Engineer: The target is a putative NAD(P)H nitroreductase, with this sequence: MEYTVTKSQLAKVIRERRAVKKGYNNKEVKKETILELLQDAIWAPNHGMRQPWRFIFVGQNKRPDFAKKVAATYPEERQKNREDYLNEPNAILVVVMEEAEIQKQWEENYGAVACMVQNFWLLAWEKQLGVVWKTNPHIYDPAVNDLLQLKENEKIIGFLHLGYFDEKPAVKERTPIEEKFSLF

The starting minibinder is: VIYLFEDYDEDSPEYLNLVDELSDMFVLDEDEVRSIVKKFKKKGKTIDELYYYLYKTYFGNVEAYYEFKRRR

Computed backbone of the complex, before any changes:
Amino acid sequence: MEYTVTKSQLAKVIRERRAVKKGYNNKEVKKETILELLQDAIWAPNHGMRQPWRFIFVGQNKRPDFAKKVAATYPEERQKNREDYLNEPNAILVVVMEEAEIQKQWEENYGAVACMVQNFWLLAWEKQLGVVWKTNPHIYDPAVNDLLQLKENEKIIGFLHLGYFDEKPAVKERTPIEEKFSLF
Amino acid sequence: VIYLFEDYDEDSPEYLNLVDELSDMFVLDEDEVRSIVKKFKKKGKTIDELYYYLYKTYFGNVEAYYEFKRRR
């Protein structure tokens, strides 16, 4: 008898979650929804209980002004392209990490933020809220740090583009795990 | 440092992934990205030189490129 192991609800969400880069509809992404998701997402592992994250939410009403200001860091001939791009999502969540001078602690902080973002992504997926983690050039620009009033020891880890969606992205298969697994 | 392929292979997963990544990162048409990558490969340029070019050309700021490259 061939028996297929039934996946847990958690495993199902993990496999089904996709980055949603486009095709956002017009439903408002409310700050209350984001706060609800973050309340659970921050239960990620984080070394030393440093909790090295904070967030800047750019909602529907403020996103046009935010998009214009970030686009202004680009050459004039690129600014329309960048403004339009940043206006594609309904909302943007800026993820900020506390940096550390010691390399190991910096790596630990980045790992904690990444685990938290994945938790957030899974929770958003259950609500059919599209997320994509963007690392476009502007996240590395000191002018954008100044715009967002970042402290000296802070780094933008990414812009999460947020929007509800009607159509799921195509599934992308993974390499079979046996190809990346060995015994000592 | 990742070098562009010595032999051109437009069907390879590595090439297709690079084109998709650059198109998404810089918000450029995939055809435009393919043209740029093809020119850089023909000139024997590195992937690193390609990133520098894209930051300088389409972002207008090489300081962001150096922050992107900074090891952590």

Analyst: All structures and binding changes here are computed predictions, with nothing measured in a lab.

Engineer: Binder Tyr58, in helix 3, rests against target Arg78. What does Y58P do?

Analyst: The variant ranks lower than the starting design, which remains the running best. It has no reliably predicted position on the target. Proline lacks the backbone NH that a helix uses for hydrogen bonding, so it probably distorts helix 3 as well as removing the ring that meets Arg78.

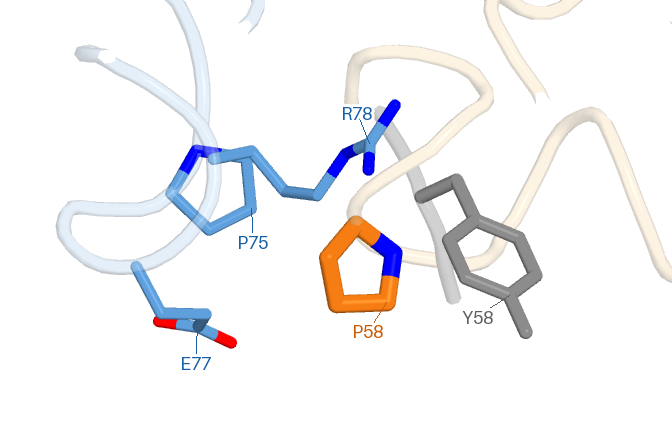
Y58P overlaid on the earlier design's pose near target Pro75, Glu77 and Arg78, with the old side chain gray, the new one orange and target residues blue. Each close-up shows one of several predicted models, with close polar atoms joined by dashes; the text follows the consensus of the predictions, so the two can differ.

Engineer: What about V27S with Y58V? Binder Val27 sits in a loop against target Asn81, Arg82 and Tyr85, and its backbone hydrogen-bonds to Asn81.

Analyst: That pair also ranks lower and is dropped. Its placement is too uncertain to describe contacts. Small, polar serine may cover that patch poorly, while valine at 58 has a short reach toward target Arg78. Either mutation could be responsible.

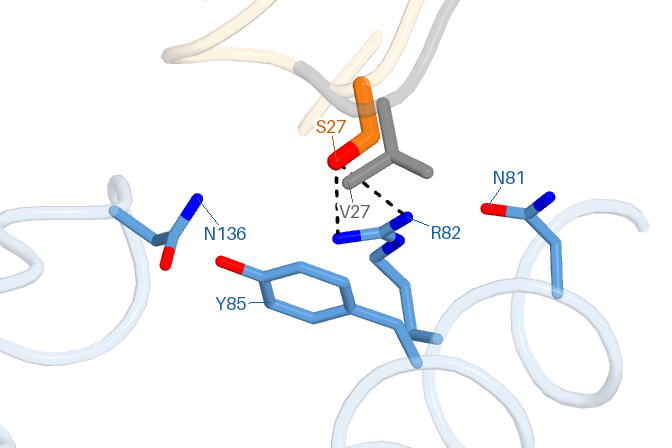
V27S beside target Asn81, Arg82, Tyr85 and Asn136.

Engineer: And V27H with Y58E, at the same two contact sites?

Analyst: The starting design again ranks higher and stays. The variant's binding pose is unresolved, so I can only infer that a polar ring and a charged carboxylate are poor substitutes for largely nonpolar contacts. Putting an acid near target Arg78 is not enough to make this pair work.

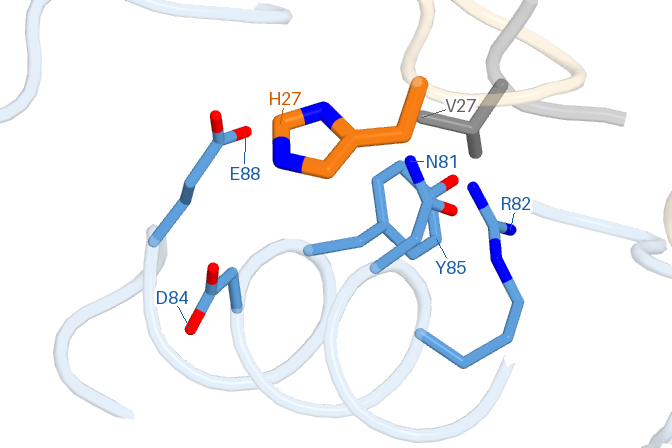
V27H among target Asn81, Arg82, Asp84, Tyr85 and Glu88.

Engineer: Binder Asp24, in helix 1, forms a salt bridge with target Lys134 and a backbone hydrogen bond to target Asn136. How does D24E fare?

Analyst: It ranks about the same, so Asp24 stays. Glutamate keeps both interactions, and its longer side chain also reaches target Lys21 for another salt bridge. Either acid seems to suit this basic patch. The added bridge may gain little once the costs of shedding water and ordering flexible side chains are paid.

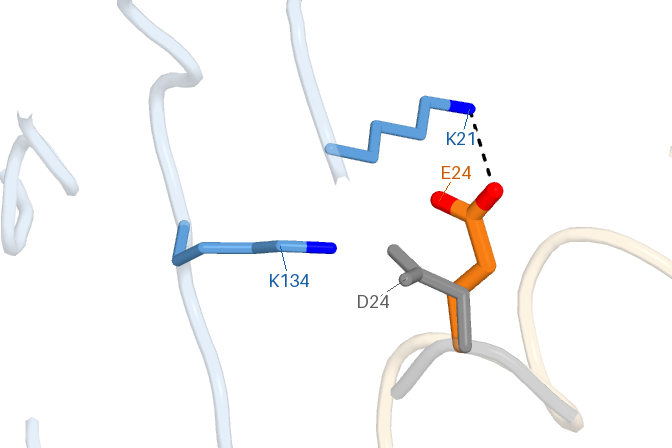
D24E with target Lys21 and Lys134.

Engineer: What happens with V1R and F59A? Binder Val1 has no steady target contact, while Phe59, in helix 3, lies against target Tyr74, Pro137, His138 and Asp141.

Analyst: This variant ranks higher and becomes the running best. Ala59 still touches Tyr74 and Pro137 but leaves His138 and Asp141, and binder Tyr58 gains a backbone hydrogen bond to target Arg78. Removing the bulky ring may let helix 3 settle more comfortably. Arg1 makes no lasting contact, though its contribution cannot be separated out.

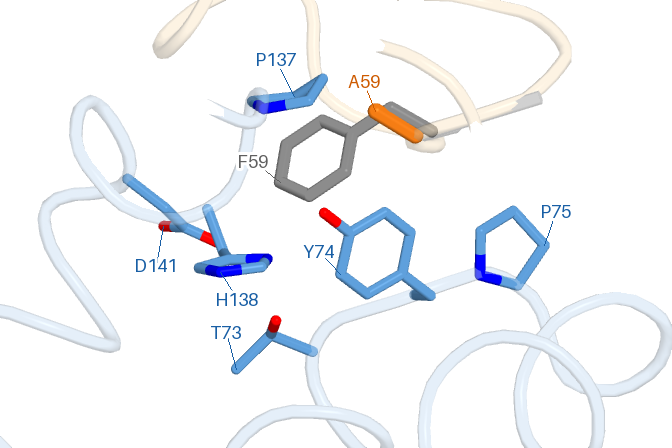
F59A near target Tyr74, Pro137, His138 and Asp141.

Engineer: Also in helix 3, binder Tyr55 touches target Pro137. What comes of Y55F?

Analyst: It ranks higher and is carried forward. Phe55 keeps Pro137 and adds target Tyr140. Only a hydroxyl is removed, which suggests that this proline and tyrosine surface prefers a wholly nonpolar ring. Elsewhere, binder Asp24 gains a salt bridge to target Lys21 and loses its hydrogen bond to Asn136, while binder Val27 lets go of target Asn81.

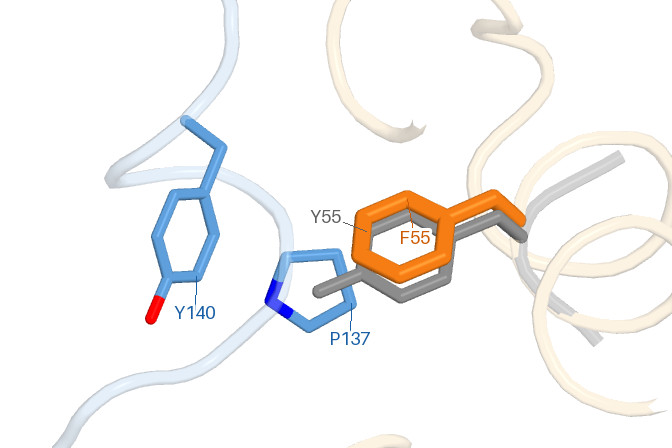
Y55F with target Pro137 and Tyr140.

Engineer: Consider R1V, M25E, A59F and E67A together. Binder Arg1 has no steady partner, and Ala59 touches target Tyr74 and Pro137. Binder Met25, in helix 1, contacts target Tyr140 and bonds through its backbone to Asn136. Binder Glu67, in helix 4, meets target Tyr140, pairs with Lys155 and lies near the like-charged Glu99.

Analyst: The combination ranks far lower, and none of it is kept. Glu25 holds the backbone bond but loses Tyr140, Phe59 regains its earlier contacts, Ala67 keeps only Tyr140, and Val1 remains unengaged. Binder Phe55 also loses Tyr140, and the salt bridges from binder Asp24 and Arg70 to target Lys21 and Glu99, respectively, disappear. A charge at 25 plausibly disrupts the nonpolar cluster, but the variant also undoes an earlier favorable pair, so no single cause stands out.

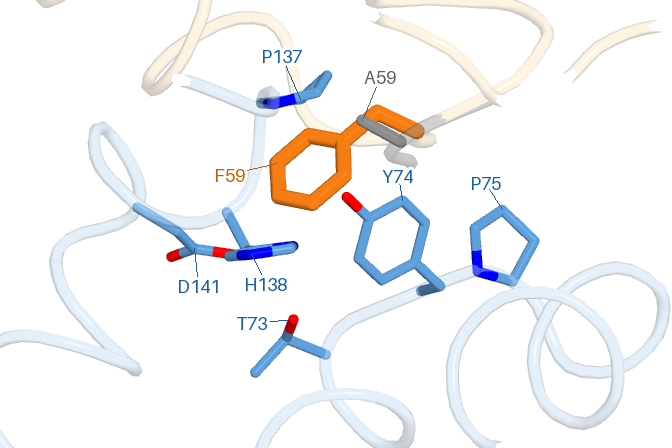
A59F beside target Tyr74, Pro137, His138 and Asp141.

Engineer: How about D9P, N61S, E67N and R71H? Glu67 is as just described, and the others are in binder loops. Asp9 has no stable contact, Asn61 hydrogen-bonds to target Asp141, and Arg71 grazes target Gln103.

Analyst: Together they rank higher, and all four join the running best. Asn67 lies against target Tyr140 and hydrogen-bonds to its backbone. Ser61 only brushes Asp141, His71 lightly touches target Trp106, and Pro9 has no steady partner. Binder Met25 also picks up target Pro137. A neutral amide at 67 may help by adding that hydrogen bond and easing repulsion from target Glu99, despite losing the Lys155 bridge, but its effect is not isolated.

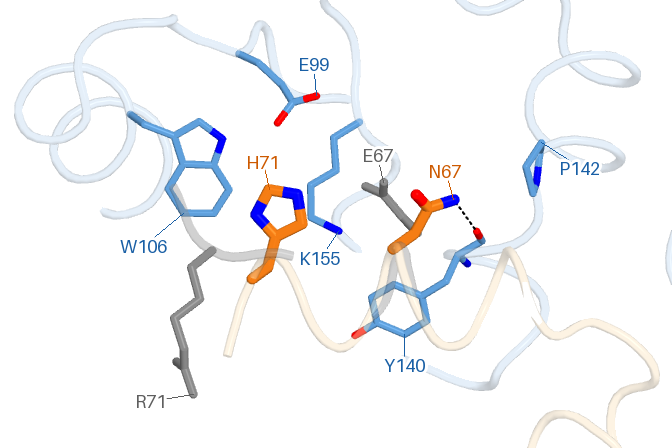
E67N and R71H with target Glu99, Trp106, Tyr140, Pro142 and Lys155.

Engineer: What do G60L and R70P do? Binder Gly60, in a loop, just reaches target Pro75, and Arg70, in helix 4, now has no steady contact.

Analyst: They rank far lower and are discarded. Leu60 meets target Thr73 and Tyr74, while Pro70 finds no partner. Binder Tyr58 loses its backbone bond to target Arg78, although binder Asp24 regains its bond to target Asn136. Both mutations could strain the binder itself: glycine allows turns that leucine resists, and proline tends to break helices.

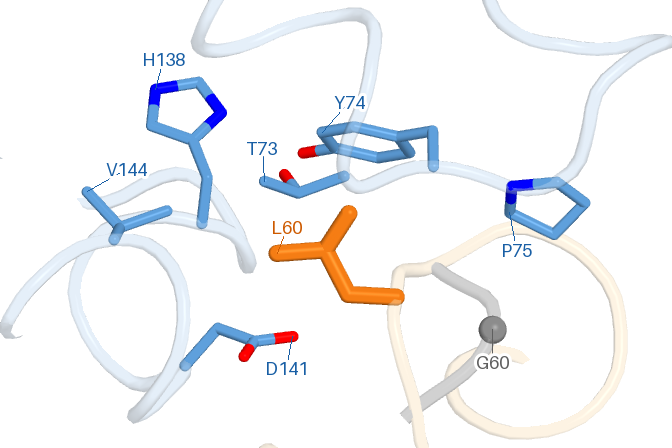
G60L near target Thr73, Tyr74 and Pro75.

Engineer: F26Y and F68Y each add a hydroxyl. Binder Phe26, in helix 1, sits against target Pro137 with a backbone bond to Arg78, and binder Phe68, in helix 4, sits against target Tyr140. What is the result?

Analyst: The variant ranks lower, so both phenylalanines stay. The tyrosines keep those contacts, and backbone bonds appear from Tyr26 to target Arg82 and from binder Asp24 to target Asn136. However, binder Met25 loses Tyr140. One or both hydroxyls may be costly to bury here, which would agree with the result at binder position 55.

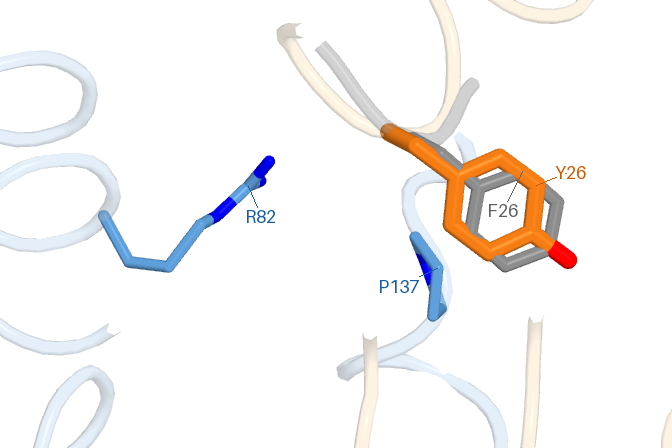
F26Y with target Arg82 and Pro137.

Engineer: Binder Asn67 touches target Tyr140 and bonds to its backbone. Does N67R change anything?

Analyst: The ranking is essentially unchanged, and Asn67 remains. Arginine gives up the hydrogen bond but lies along target Tyr140 and Pro142. Its long side chain may compensate with broader contact, so that bond appears dispensable.

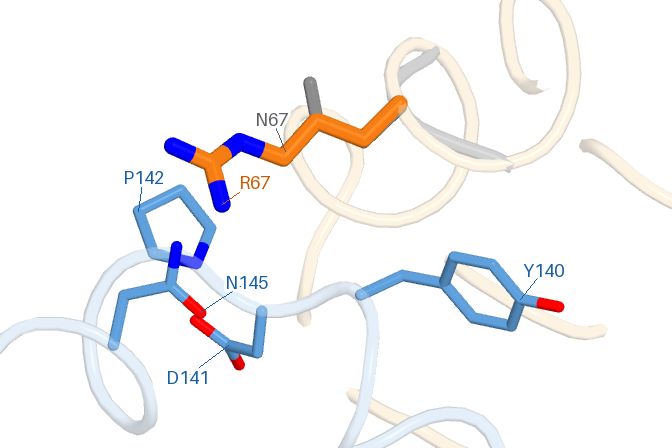
N67R alongside target Tyr140, Asp141, Pro142 and Asn145.

Engineer: What about E30I with Y58I? Binder Glu30, in helix 2, has no regular target contact. Tyr58 rests on target Arg78 and bonds to it through the backbone.

Analyst: This pair ranks higher, giving a new running best. Ile58 still contacts Arg78, without the hydrogen bond, and Ile30 has no steady partner. The backbone bond from binder Phe26 moves from target Arg78 to Arg82, and binder Ala59 loses target Tyr74. Position 58 evidently needs no aromatic ring. Isoleucine may fit well against the arginine's hydrocarbon stem, though Ile30 could contribute indirectly.

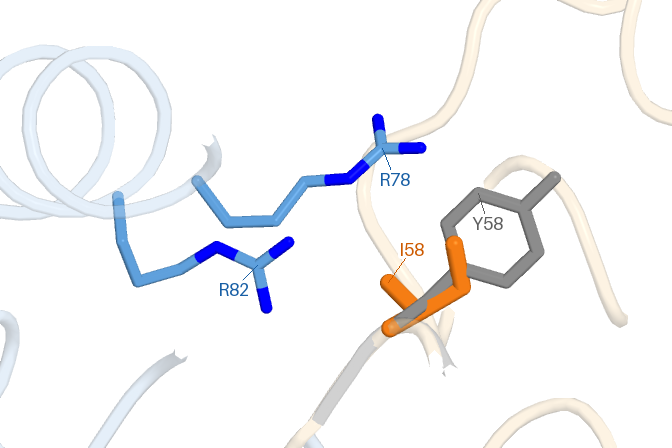
Y58I with target Arg78 and Arg82.

Engineer: Y65F and R70K alter two residues in binder helix 4 that lack steady target contacts. How do they compare?

Analyst: They rank about level with the running best and are not adopted. Neither new side chain engages the target, and such conservative swaps probably leave the helix much as it is.

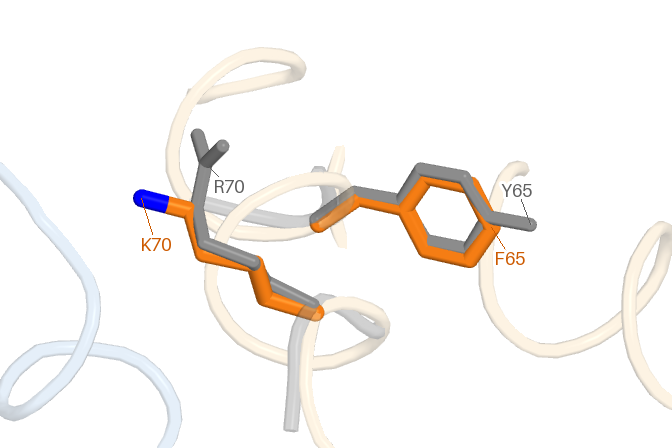
The binder mutations R70K and Y65F.

Engineer: And D7G combined with N67R? Binder Asp7 is in a loop without a target partner, and Asn67 still has its contact and hydrogen bond with target Tyr140.

Analyst: There is no appreciable change in rank, so neither is kept. Gly7 makes no steady contact, and Arg67 again trades the hydrogen bond for contact with target Pro142, apparently an even exchange.

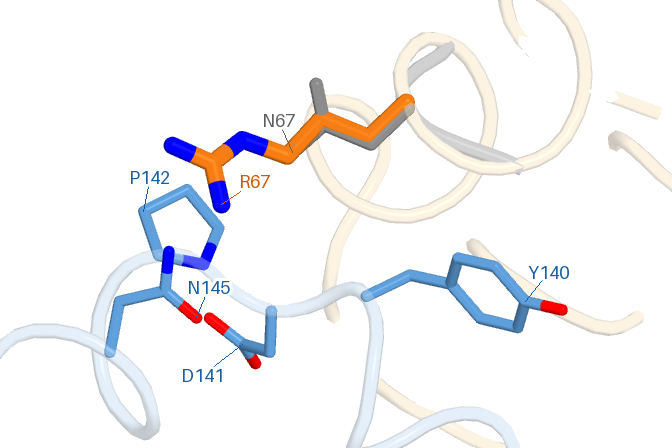
N67R near target Tyr140, Asp141, Pro142 and Asn145.

Engineer: Binder Glu14, in helix 1, and Ile47, in helix 3, have no persistent target contacts. What follows from E14R and I47L?

Analyst: The variant roughly ties with the running best, which stands. Neither new residue engages the target. At the binder's tail, Arg72 replaces His71 against target Trp106, adding a salt bridge to target Glu99 and a backbone bond to Gln103. The contacts do not explain how these mutations cause that shift.

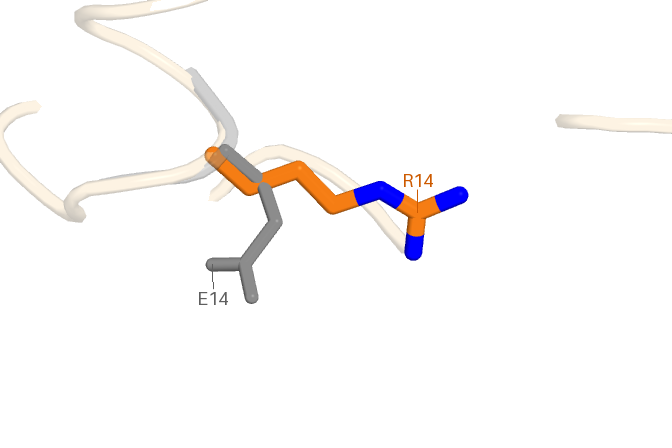
The binder mutation E14R.

Engineer: Binder Lys39, in helix 2, also lacks a steady partner. How does K39R rank?

Analyst: About the same, so Lys39 is retained. Arg39 preserves the charge and makes no lasting contact. Binder Arg72 again takes over target Trp106 from His71, suggesting that the tail has comparable alternative arrangements.

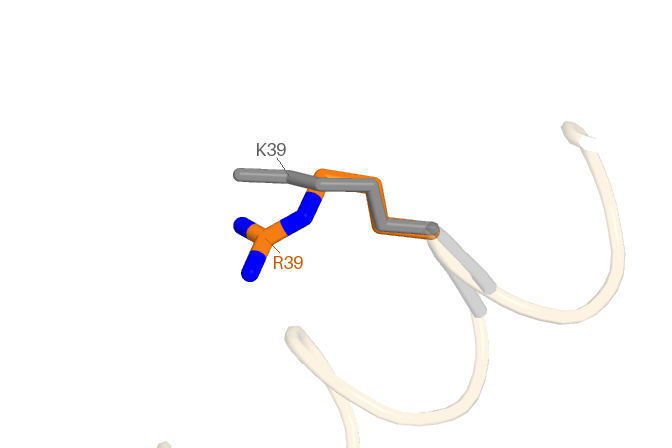
The binder mutation K39R.

Engineer: What about D24Q, I58F, G60V and F68Q? Binder Asp24 pairs with target Lys134, Ile58 contacts target Arg78, Gly60 skims target Pro75, and Phe68 rests on target Tyr140.

Analyst: That variant ranks far lower and is set aside. The prediction cannot place it on the target with confidence. Gln24 removes the charge needed for a salt bridge, Gln68 replaces a nonpolar ring with an amide, Val60 restricts the loop, and Phe58 adds bulk. Any of these might contribute, although the similarly sized tyrosine is tolerated at 58.

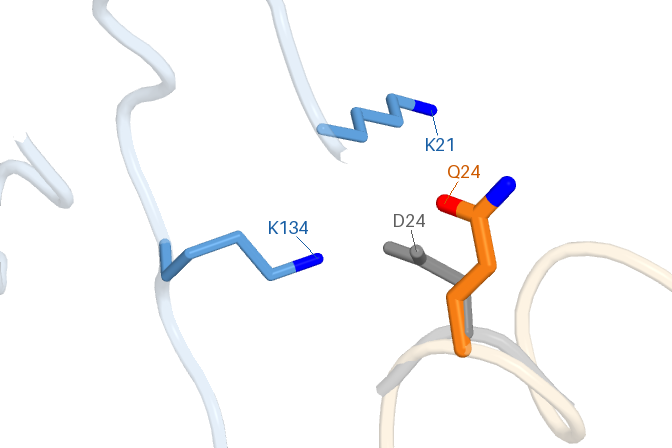
D24Q overlaid on the earlier design's pose, with target Lys21 and Lys134.

Engineer: Which design is best overall?

Analyst: The one carrying V1R, D9P, E30I, Y55F, Y58I, F59A, N61S, E67N and R71H. It ranks far higher than the start and has a confidently predicted interface. Its sequence is: RIYLFEDYPEDSPEYLNLVDELSDMFVLDIDEVRSIVKKFKKKGKTIDELYYYLFKTIAGSVEAYYNFKRHR

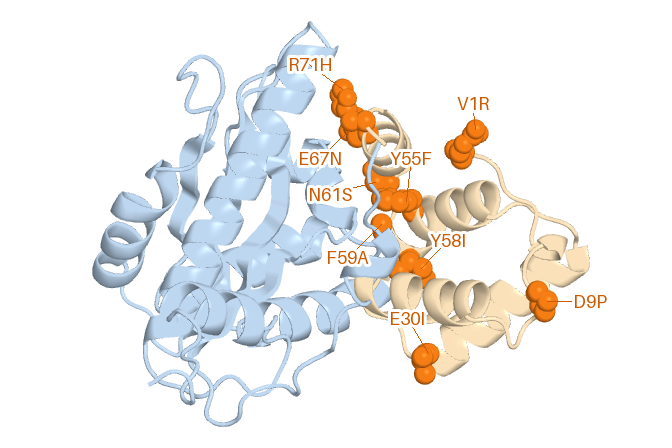
The whole final complex, with the target pale blue, the binder pale orange and side chains that differ from the start as orange spheres.

Engineer: So what does this target want from a binder?

Analyst: The predictions favor a nonpolar cluster over target Pro137 and Tyr140, built from binder Met25, Phe26, Phe55, Ala59, Ala64 and Phe68. Phenylalanine over tyrosine at 55 is the only gain traced to a single mutation. A small residue at 59 and a neutral amide at 67 appear in favorable combinations, and arginine serves about equally at 67.

Around that cluster, they favor nonpolar side chains at binder 27, against target Arg82 and Tyr85, and at binder 58, against target Arg78. Polar anchors include an acid at binder 24 for target Lys134, binder Glu32 pairing with target Arg78, and backbone bonds from binder Met25 and Phe26 to target Asn136 and Arg82. Binder His71 meets target Glu99 and Trp106, though that edge seems adaptable.

The predictions disfavor proline at binder 58. With less certainty, because the mutations come in groups, they also disfavor proline at 70, a charge at 25, polar replacements at 26, 27 or 68, and bulkier residues in place of Gly60. Extra salt bridges or hydrogen bonds alone do not reliably improve predicted binding.